The target is a bacterial PadR family transcriptional regulator.

Target sequence: MRGPSTSYELKRAVNHSVGYFWPFPHAQLYSEPKRLYELGLLDLQAEKDGRRRQTYTVTDAGMTALRAWLAEPTEEPLQVRDVGELKLFFGEFAESKDILNLAREQIEQHQERISTYEEMQARFGQREDVAARMVPLGLGLAIEHAALRFWQDLEKERS

Starting binder: QSESVFYEDFDYDDEDEDEWEEKMAEEAKKKEKQISEYYEEAERRGPLAGPNAAGVLALLAQLNSGLPIAFQ

Predicted structure:
């Protein structure tokens, strides 16, 4: 990895870690460090080698705020925006062949996500240094398997 | 208020660092008012205006710790 360029390092960190279940908008990865610095949660060091890269480190106040956030009750309910589910709800307006095709598309997509998650689990599941970061993968697999079973049953019913 | 004002094309590790930085700076400038309005409305929720802000702080804490990123 190159020398410290915090916003670019965040983009890479997301792509190589939390991004498997939580995609961050790139504009927010760029803008949030500046705001957090203004709030005193980060310290800023600008590199002098002509690129104007900004390097952020978390302050004691930043760690305190992070721990407080982790301790807060999660008030936002789980929200699922599943277009496939929405189409099923309005299925009385759909042709039978279109619902069958939808099920087949969903089966393929869930099978591919399961394969990706299983590969991640096989490669990283035994590493103790990142074990906490892998815990959400188990939830992802459970959700994907439940969805896959549903669409497979629907495909059989409608075929 | 949702974080939807920040959503653009989602891109993985296929851009040059300098090009990515220039693109983000230009997009932030174009959306300056919308971004400012988002933070003004969300400020009442506390210093971590939403899960993306908390996530950025947590990721920086991981980067500062020297622990490897899980999938590299």
């Amino acid at each position: 990895m190159r020398g410290p360029s915090t916003s670019y390092e965040l983009k890479r960190a997301v792509n190589h870690s939390v991004g498997y279940f939580w995609p961050f908008p790139h504009a927010q990865l760029y803008s949030e460090p500046k705001r957090l610095y203004e709030l005193g949660l980060l310290d800023l060091q600008a590199e002098k080698d002509g690129r104007r890269r900004q390097t952020y480190t978390v302050t004691d106040a930043g760690m305190t705020a992070l721990r407080a956030w982790l301790a807060e009750p999660t008030e936002e309910p789980l929200q699922v925006r599943d277009v496939g589910e929405l189409k099923l709800f309005f299925g009385e307006f759909a042709e039978s062949k279109d619902i069958l095709n939808l099920a087949r598309e969903q089966i393929e997509q869930h099978q591919e996500r399961i394969s990706t998650y299983e590969e991640m689990q096989a490669r990283f599941g035994q590493r103790e240094d990142v074990a906490a970061r892998m815990v959400p993968l188990g939830l992802g697999l459970a959700i994907e398997h439940a969805a896959l079973r549903f669409w497979q049953d629907l495909e059989k019913e409608r075929s | 208020q949702s974080e939807s004002v920040f959503y653009e094309d989602f891109d993985y590790d296929d851009e040059d660092e300098d090009e990515w930085e220039e693109k983000m700076a230009e997009e932030a400038k174009k959306k300056e008012k919308q971004i400012s309005e988002y933070y003004e409305e969300a400020e009442r929720r506390g210093p971590l205006a939403g899960p993306n802000a908390a996530g950025v702080l947590a990721l920086l804490a991981q980067l500062n710790s020297g622990l490897p990123i899980a999938f590299q």

None of these binders has been made or assayed, so every structure and every effect on binding is a prediction.

The first trial, F6Q in the binder's first helix, gives a predicted loss. The phenylalanine rests against target P25 and Q28, whereas the glutamine variant cannot be placed on the target with confidence. A polar amide is probably a poor substitute for an aromatic ring lying against proline. The starting design remains the incumbent, the best design so far.

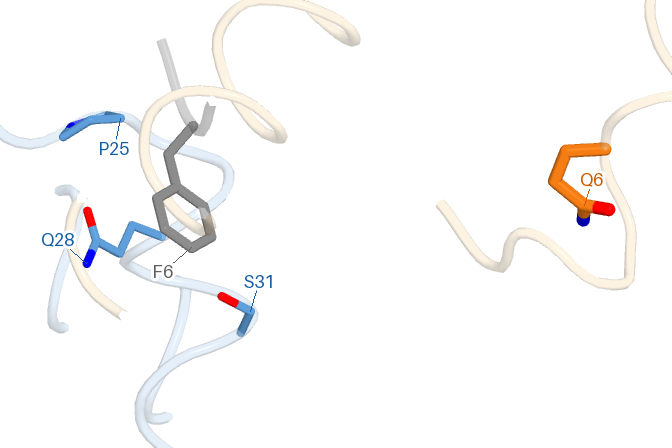
F6Q is overlaid on the incumbent's pose, with the old side chain gray, the new one orange, and target P25, Q28 and S31 blue. Only one of the repeated predictions is pictured each time, with dashes for its possible hydrogen bonds; the text counts only contacts that most of the models share.

With L57A, in the binder's third helix, predicted affinity falls sharply. Leucine fills a hydrophobic patch formed by target L42, V58, G62 and L66, and the variant has no reliable bound arrangement. Alanine's lone methyl group likely leaves that space underfilled.

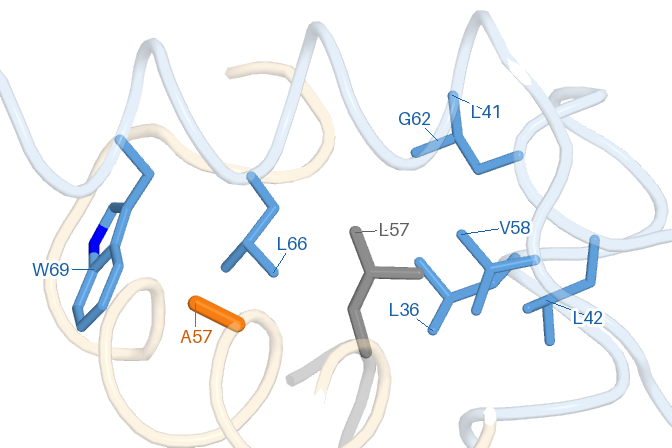
L57A is superimposed on the incumbent's pose among target L42, V58, G62 and L66.

N64L, farther along the same helix, is far inferior by the score. Asparagine lies against target T57 and hydrogen-bonds to the backbone of target Y56 and V58. The variant's placement is uncertain, but a leucine side chain cannot form such bonds, so it may leave those backbone groups without a partner.

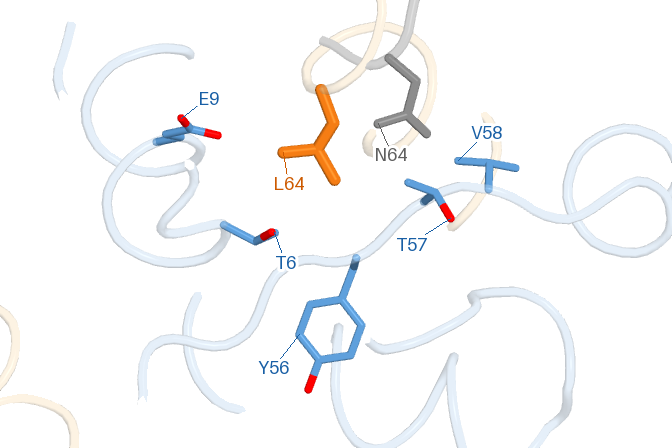
N64L is laid onto the incumbent's pose beside target Y56, T57 and V58.

G55W, also in the third helix, is predicted to impair binding. Glycine only grazes target F24, and no dependable pose emerges with tryptophan. The bulky ring probably lacks room: a residue with little contact may matter because it is small.

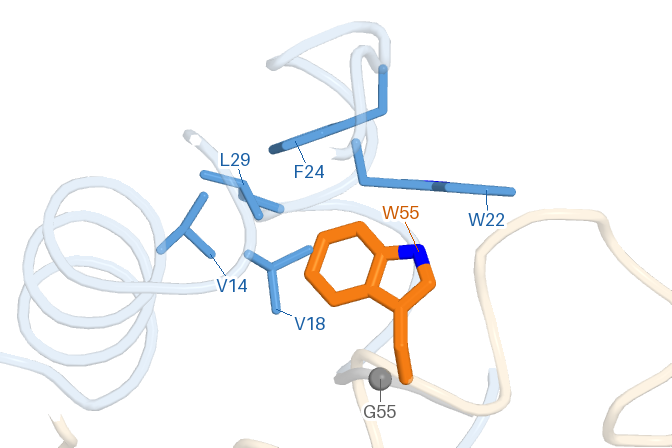
G55W appears with target V18, W22 and F24.

Predicted affinity falls with Y39R, in the binder's second helix. Tyrosine hydrogen-bonds to target S31 and E32 and packs against target E32 and R35, while the arginine variant finds no clear position. Arginine could in principle pair with the glutamate, but losing the ring and adding positive charge near target R35 may outweigh that.

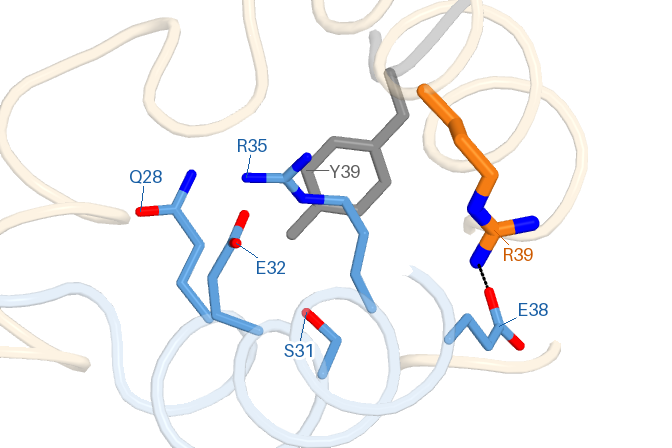
Y39R is shown beside target S31, E32 and R35.

The loop substitution L67Q leaves predicted affinity about the same. Both side chains merely brush target R133, suggesting that this position contributes little. Elsewhere, binder D13 loses its hydrogen bond to target H16 without evident cost. The starting design is still the incumbent.

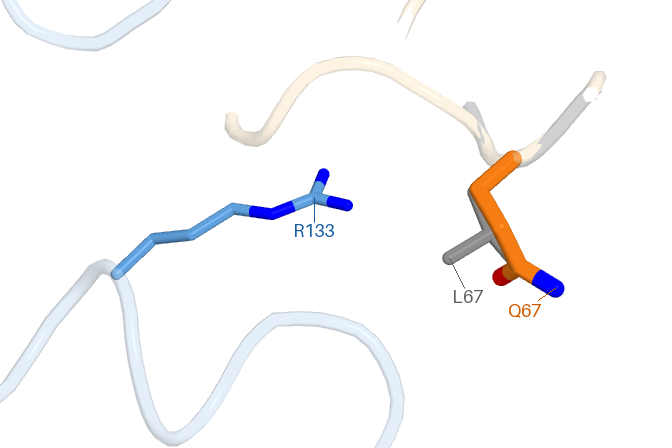
L67Q is drawn next to target R133.

E15L, in the loop before the second helix, brings a predicted gain and is carried forward. The glutamate residue has a backbone hydrogen bond with target Y8, whereas leucine only skims target Y8 and K11. Binder D13 gains a backbone hydrogen bond with target K11, and binder P47 now meets target L41. However, binder D13 and F71 lose hydrogen bonds to target H16, and binder D18 loses its salt bridge to target R51. This mixed exchange does not clearly explain the gain.

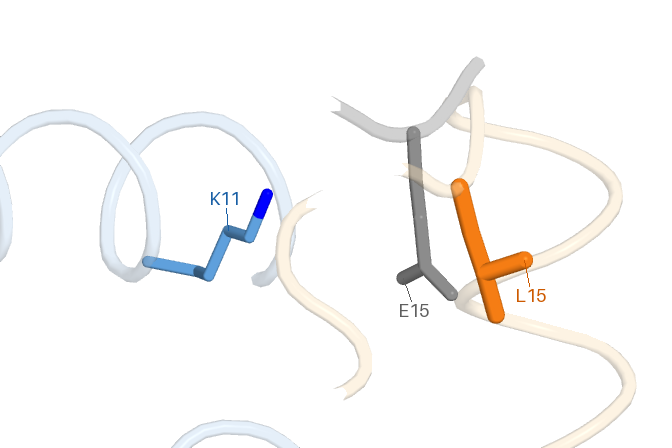
E15L is shown near target K11.

On the new incumbent, F71I near the C terminus makes no appreciable difference to the score. Isoleucine keeps the ring's contacts with target S17, Y20, M120, F124 and M134, adds target V130 and R133, and trades packing against target H16 for a hydrogen bond between backbones. The site seems to accept either hydrophobic shape, and F71 stays.

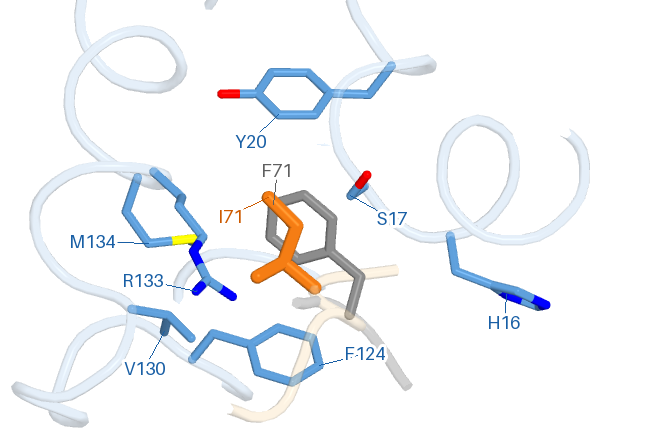
F71I is surrounded by target H16, Y20, F124, V130 and M134.

The next trial, L67D, is neutral by the score and is not kept. Aspartate turns leucine's glancing contact with target R133 into a salt bridge, while binder Q62 loses its packing against that arginine. An ion pair may only just repay the cost of taking its charges out of water.

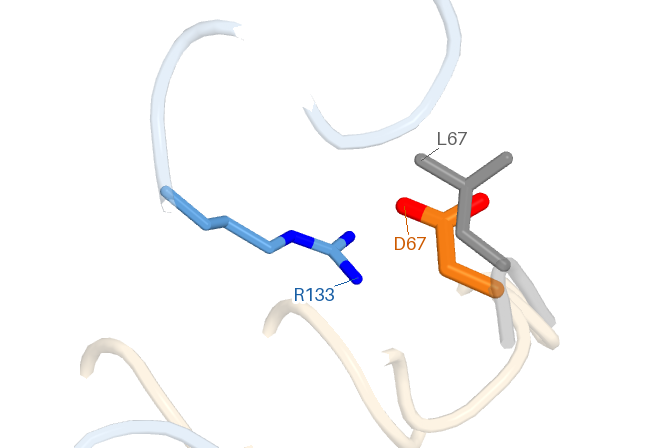
L67D appears alongside target R133.

E17M, early in the second helix, produces a large predicted loss. Glutamate lies against target Y8 and forms a salt bridge with target R53, but methionine holds no lasting contact. Binder F6 also loses its packing against target P25, A27 and Q28, which suggests that the binder's N-terminal region shifts.

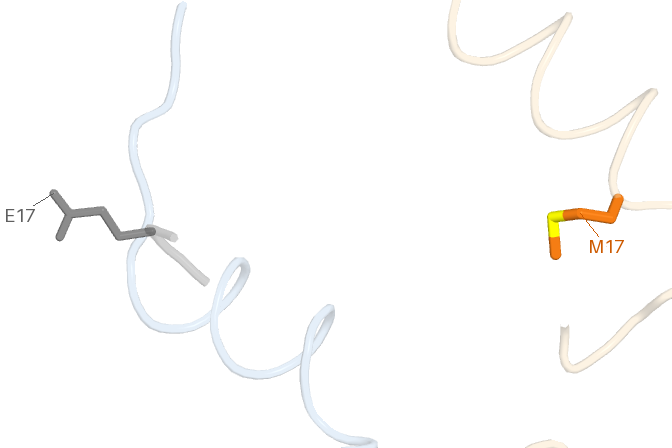
E17M is shown with the incumbent laid onto the variant's pose and no target residue near enough to draw.

With E43N, late in the second helix, predicted affinity rises, and the variant becomes the incumbent. A salt bridge to target R35 gives way to a hydrogen bond with the same residue and packing against target L39. Binder Y39 also gains a hydrogen bond to the backbone of target E32. The shorter, neutral side chain may let this stretch of helix fit more closely.

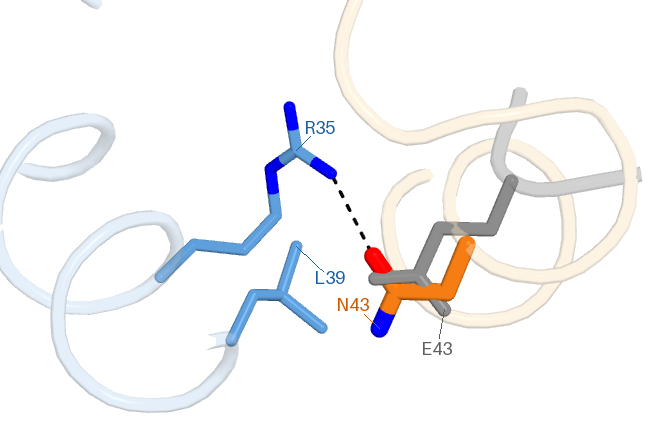
E43N is drawn with target R35 and L39.

G50S, just before the third helix, is superior by the score and joins E15L and E43N in the incumbent. Glycine has no persistent target contact, and serine only lightly touches target Q28. Binder V56 gains packing against target L36, while binder P47 loses target L41. The benefit may be indirect, perhaps because serine restricts a flexible loop.

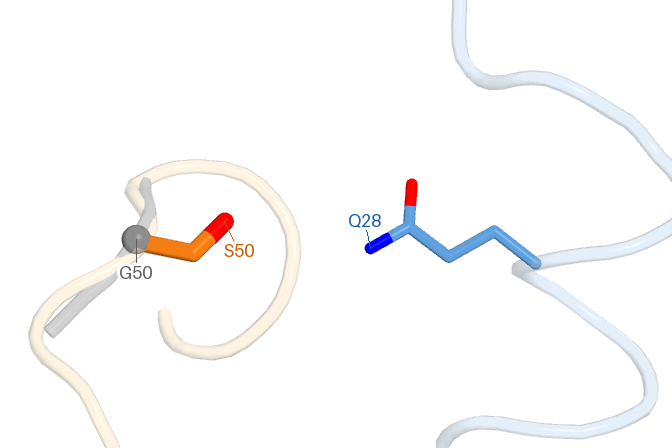
G50S appears near target Q28.

Predicted affinity holds steady with P51Y, at the start of the third helix. Tyrosine retains proline's contact with target W22, reaches target W69 and hydrogen-bonds to target E76, although binder Y12 loses contact with target H26. The additions may be offset by giving up proline's rigidity, and P51 is retained.

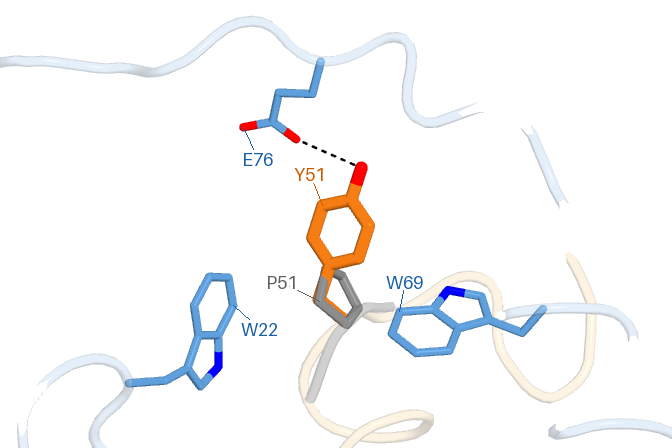
P51Y is shown among target W22, W69 and E76.

Q62D, in the third helix, roughly ties the incumbent by the score and is set aside. A faint contact with target R133 becomes a salt bridge, while binder Y12 and L57 lose packing against target H26 and L42, respectively. As with L67D, pairing a charge with this arginine brings no net predicted benefit.

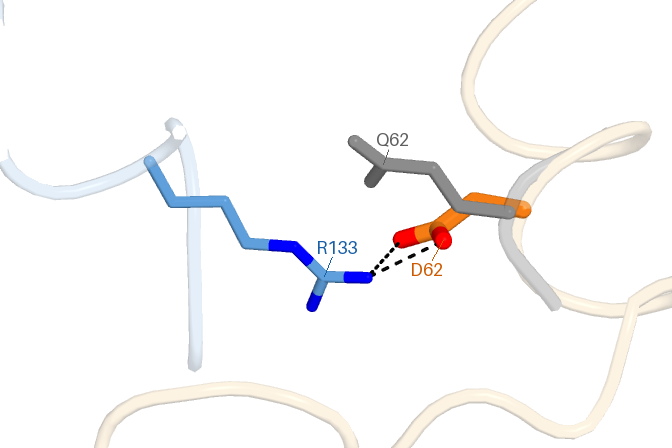
Q62D is drawn beside target R133.

The charge reversal E17R leaves predicted binding essentially unchanged, so E17 stays. Arginine gives up the salt bridge to target R53 but still lies against target Y8. The missing bridge alone is therefore unlikely to explain the E17M result. Keeping contact with that tyrosine, with a long charged side chain of either sign, may matter more.

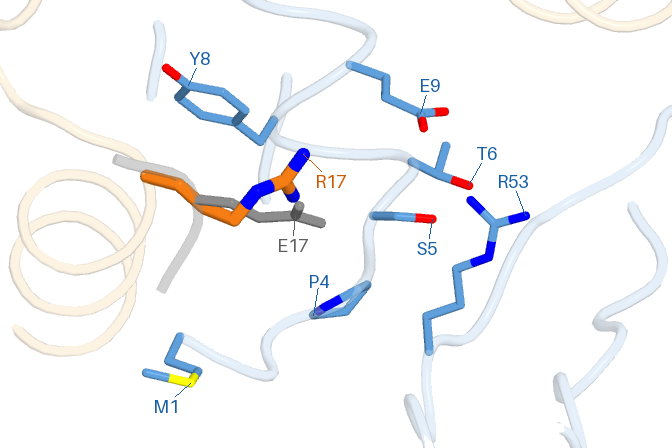
E17R appears with target Y8, E9 and R53.

N52D, near the start of the third helix, is predicted to impair binding. Aspartate preserves the hydrogen bond to target W22 and the packing against target F24 and Q28, but loses the hydrogen bond to that glutamine. Unlike asparagine, its side chain cannot donate a hydrogen bond, and its charge may be costly to bury. New contacts from binder E8 to target P25 and H26 apparently do not compensate.

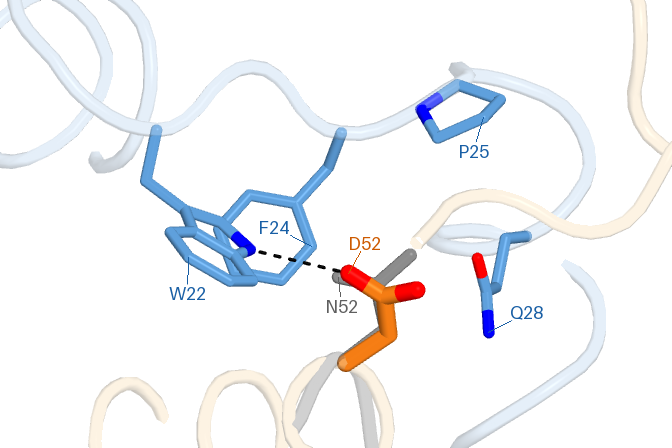
N52D is shown with target W22, F24, P25 and Q28.

The best design overall carries E15L, E43N and G50S. It is far superior to the start by the score, and its interface is modelled with confidence.

Final binder: QSESVFYEDFDYDDLDEDEWEEKMAEEAKKKEKQISEYYEEANRRGPLASPNAAGVLALLAQLNSGLPIAFQ

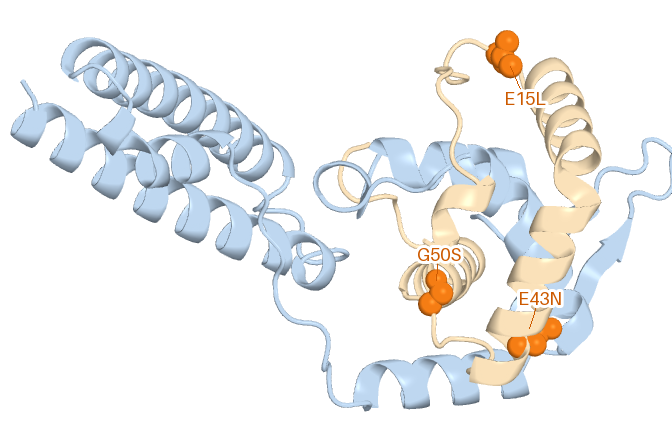
The whole final complex has the target in pale blue and the binder in pale orange, with the E15L, E43N and G50S side chains as orange spheres.

Against this target, the predictions favor a binder that combines hydrophobic packing with well-placed neutral hydrogen-bonding groups. In the third helix, that means leucine at 57 for the patch around target V58 and L66, asparagine at 52 and 64, and little bulk at 55. Aromatic rings are preferred at binder positions 6 and 39, along with a long charged residue at 17 that reaches target Y8. Binder W20, V56, L59 and L60 also pack into the modelled interface, though no trial varies them, and position 71 accepts phenylalanine or isoleucine.

Around these residues, the predictions favor leucine at 15, asparagine at 43 and serine at 50. They disfavor shrinking L57, crowding position 55 with tryptophan, putting methionine at 17, exchanging the rings at 6 and 39 for flexible polar chains, and giving up the amides at 52 and 64. Added salt bridges to target R133 offer no predicted advantage.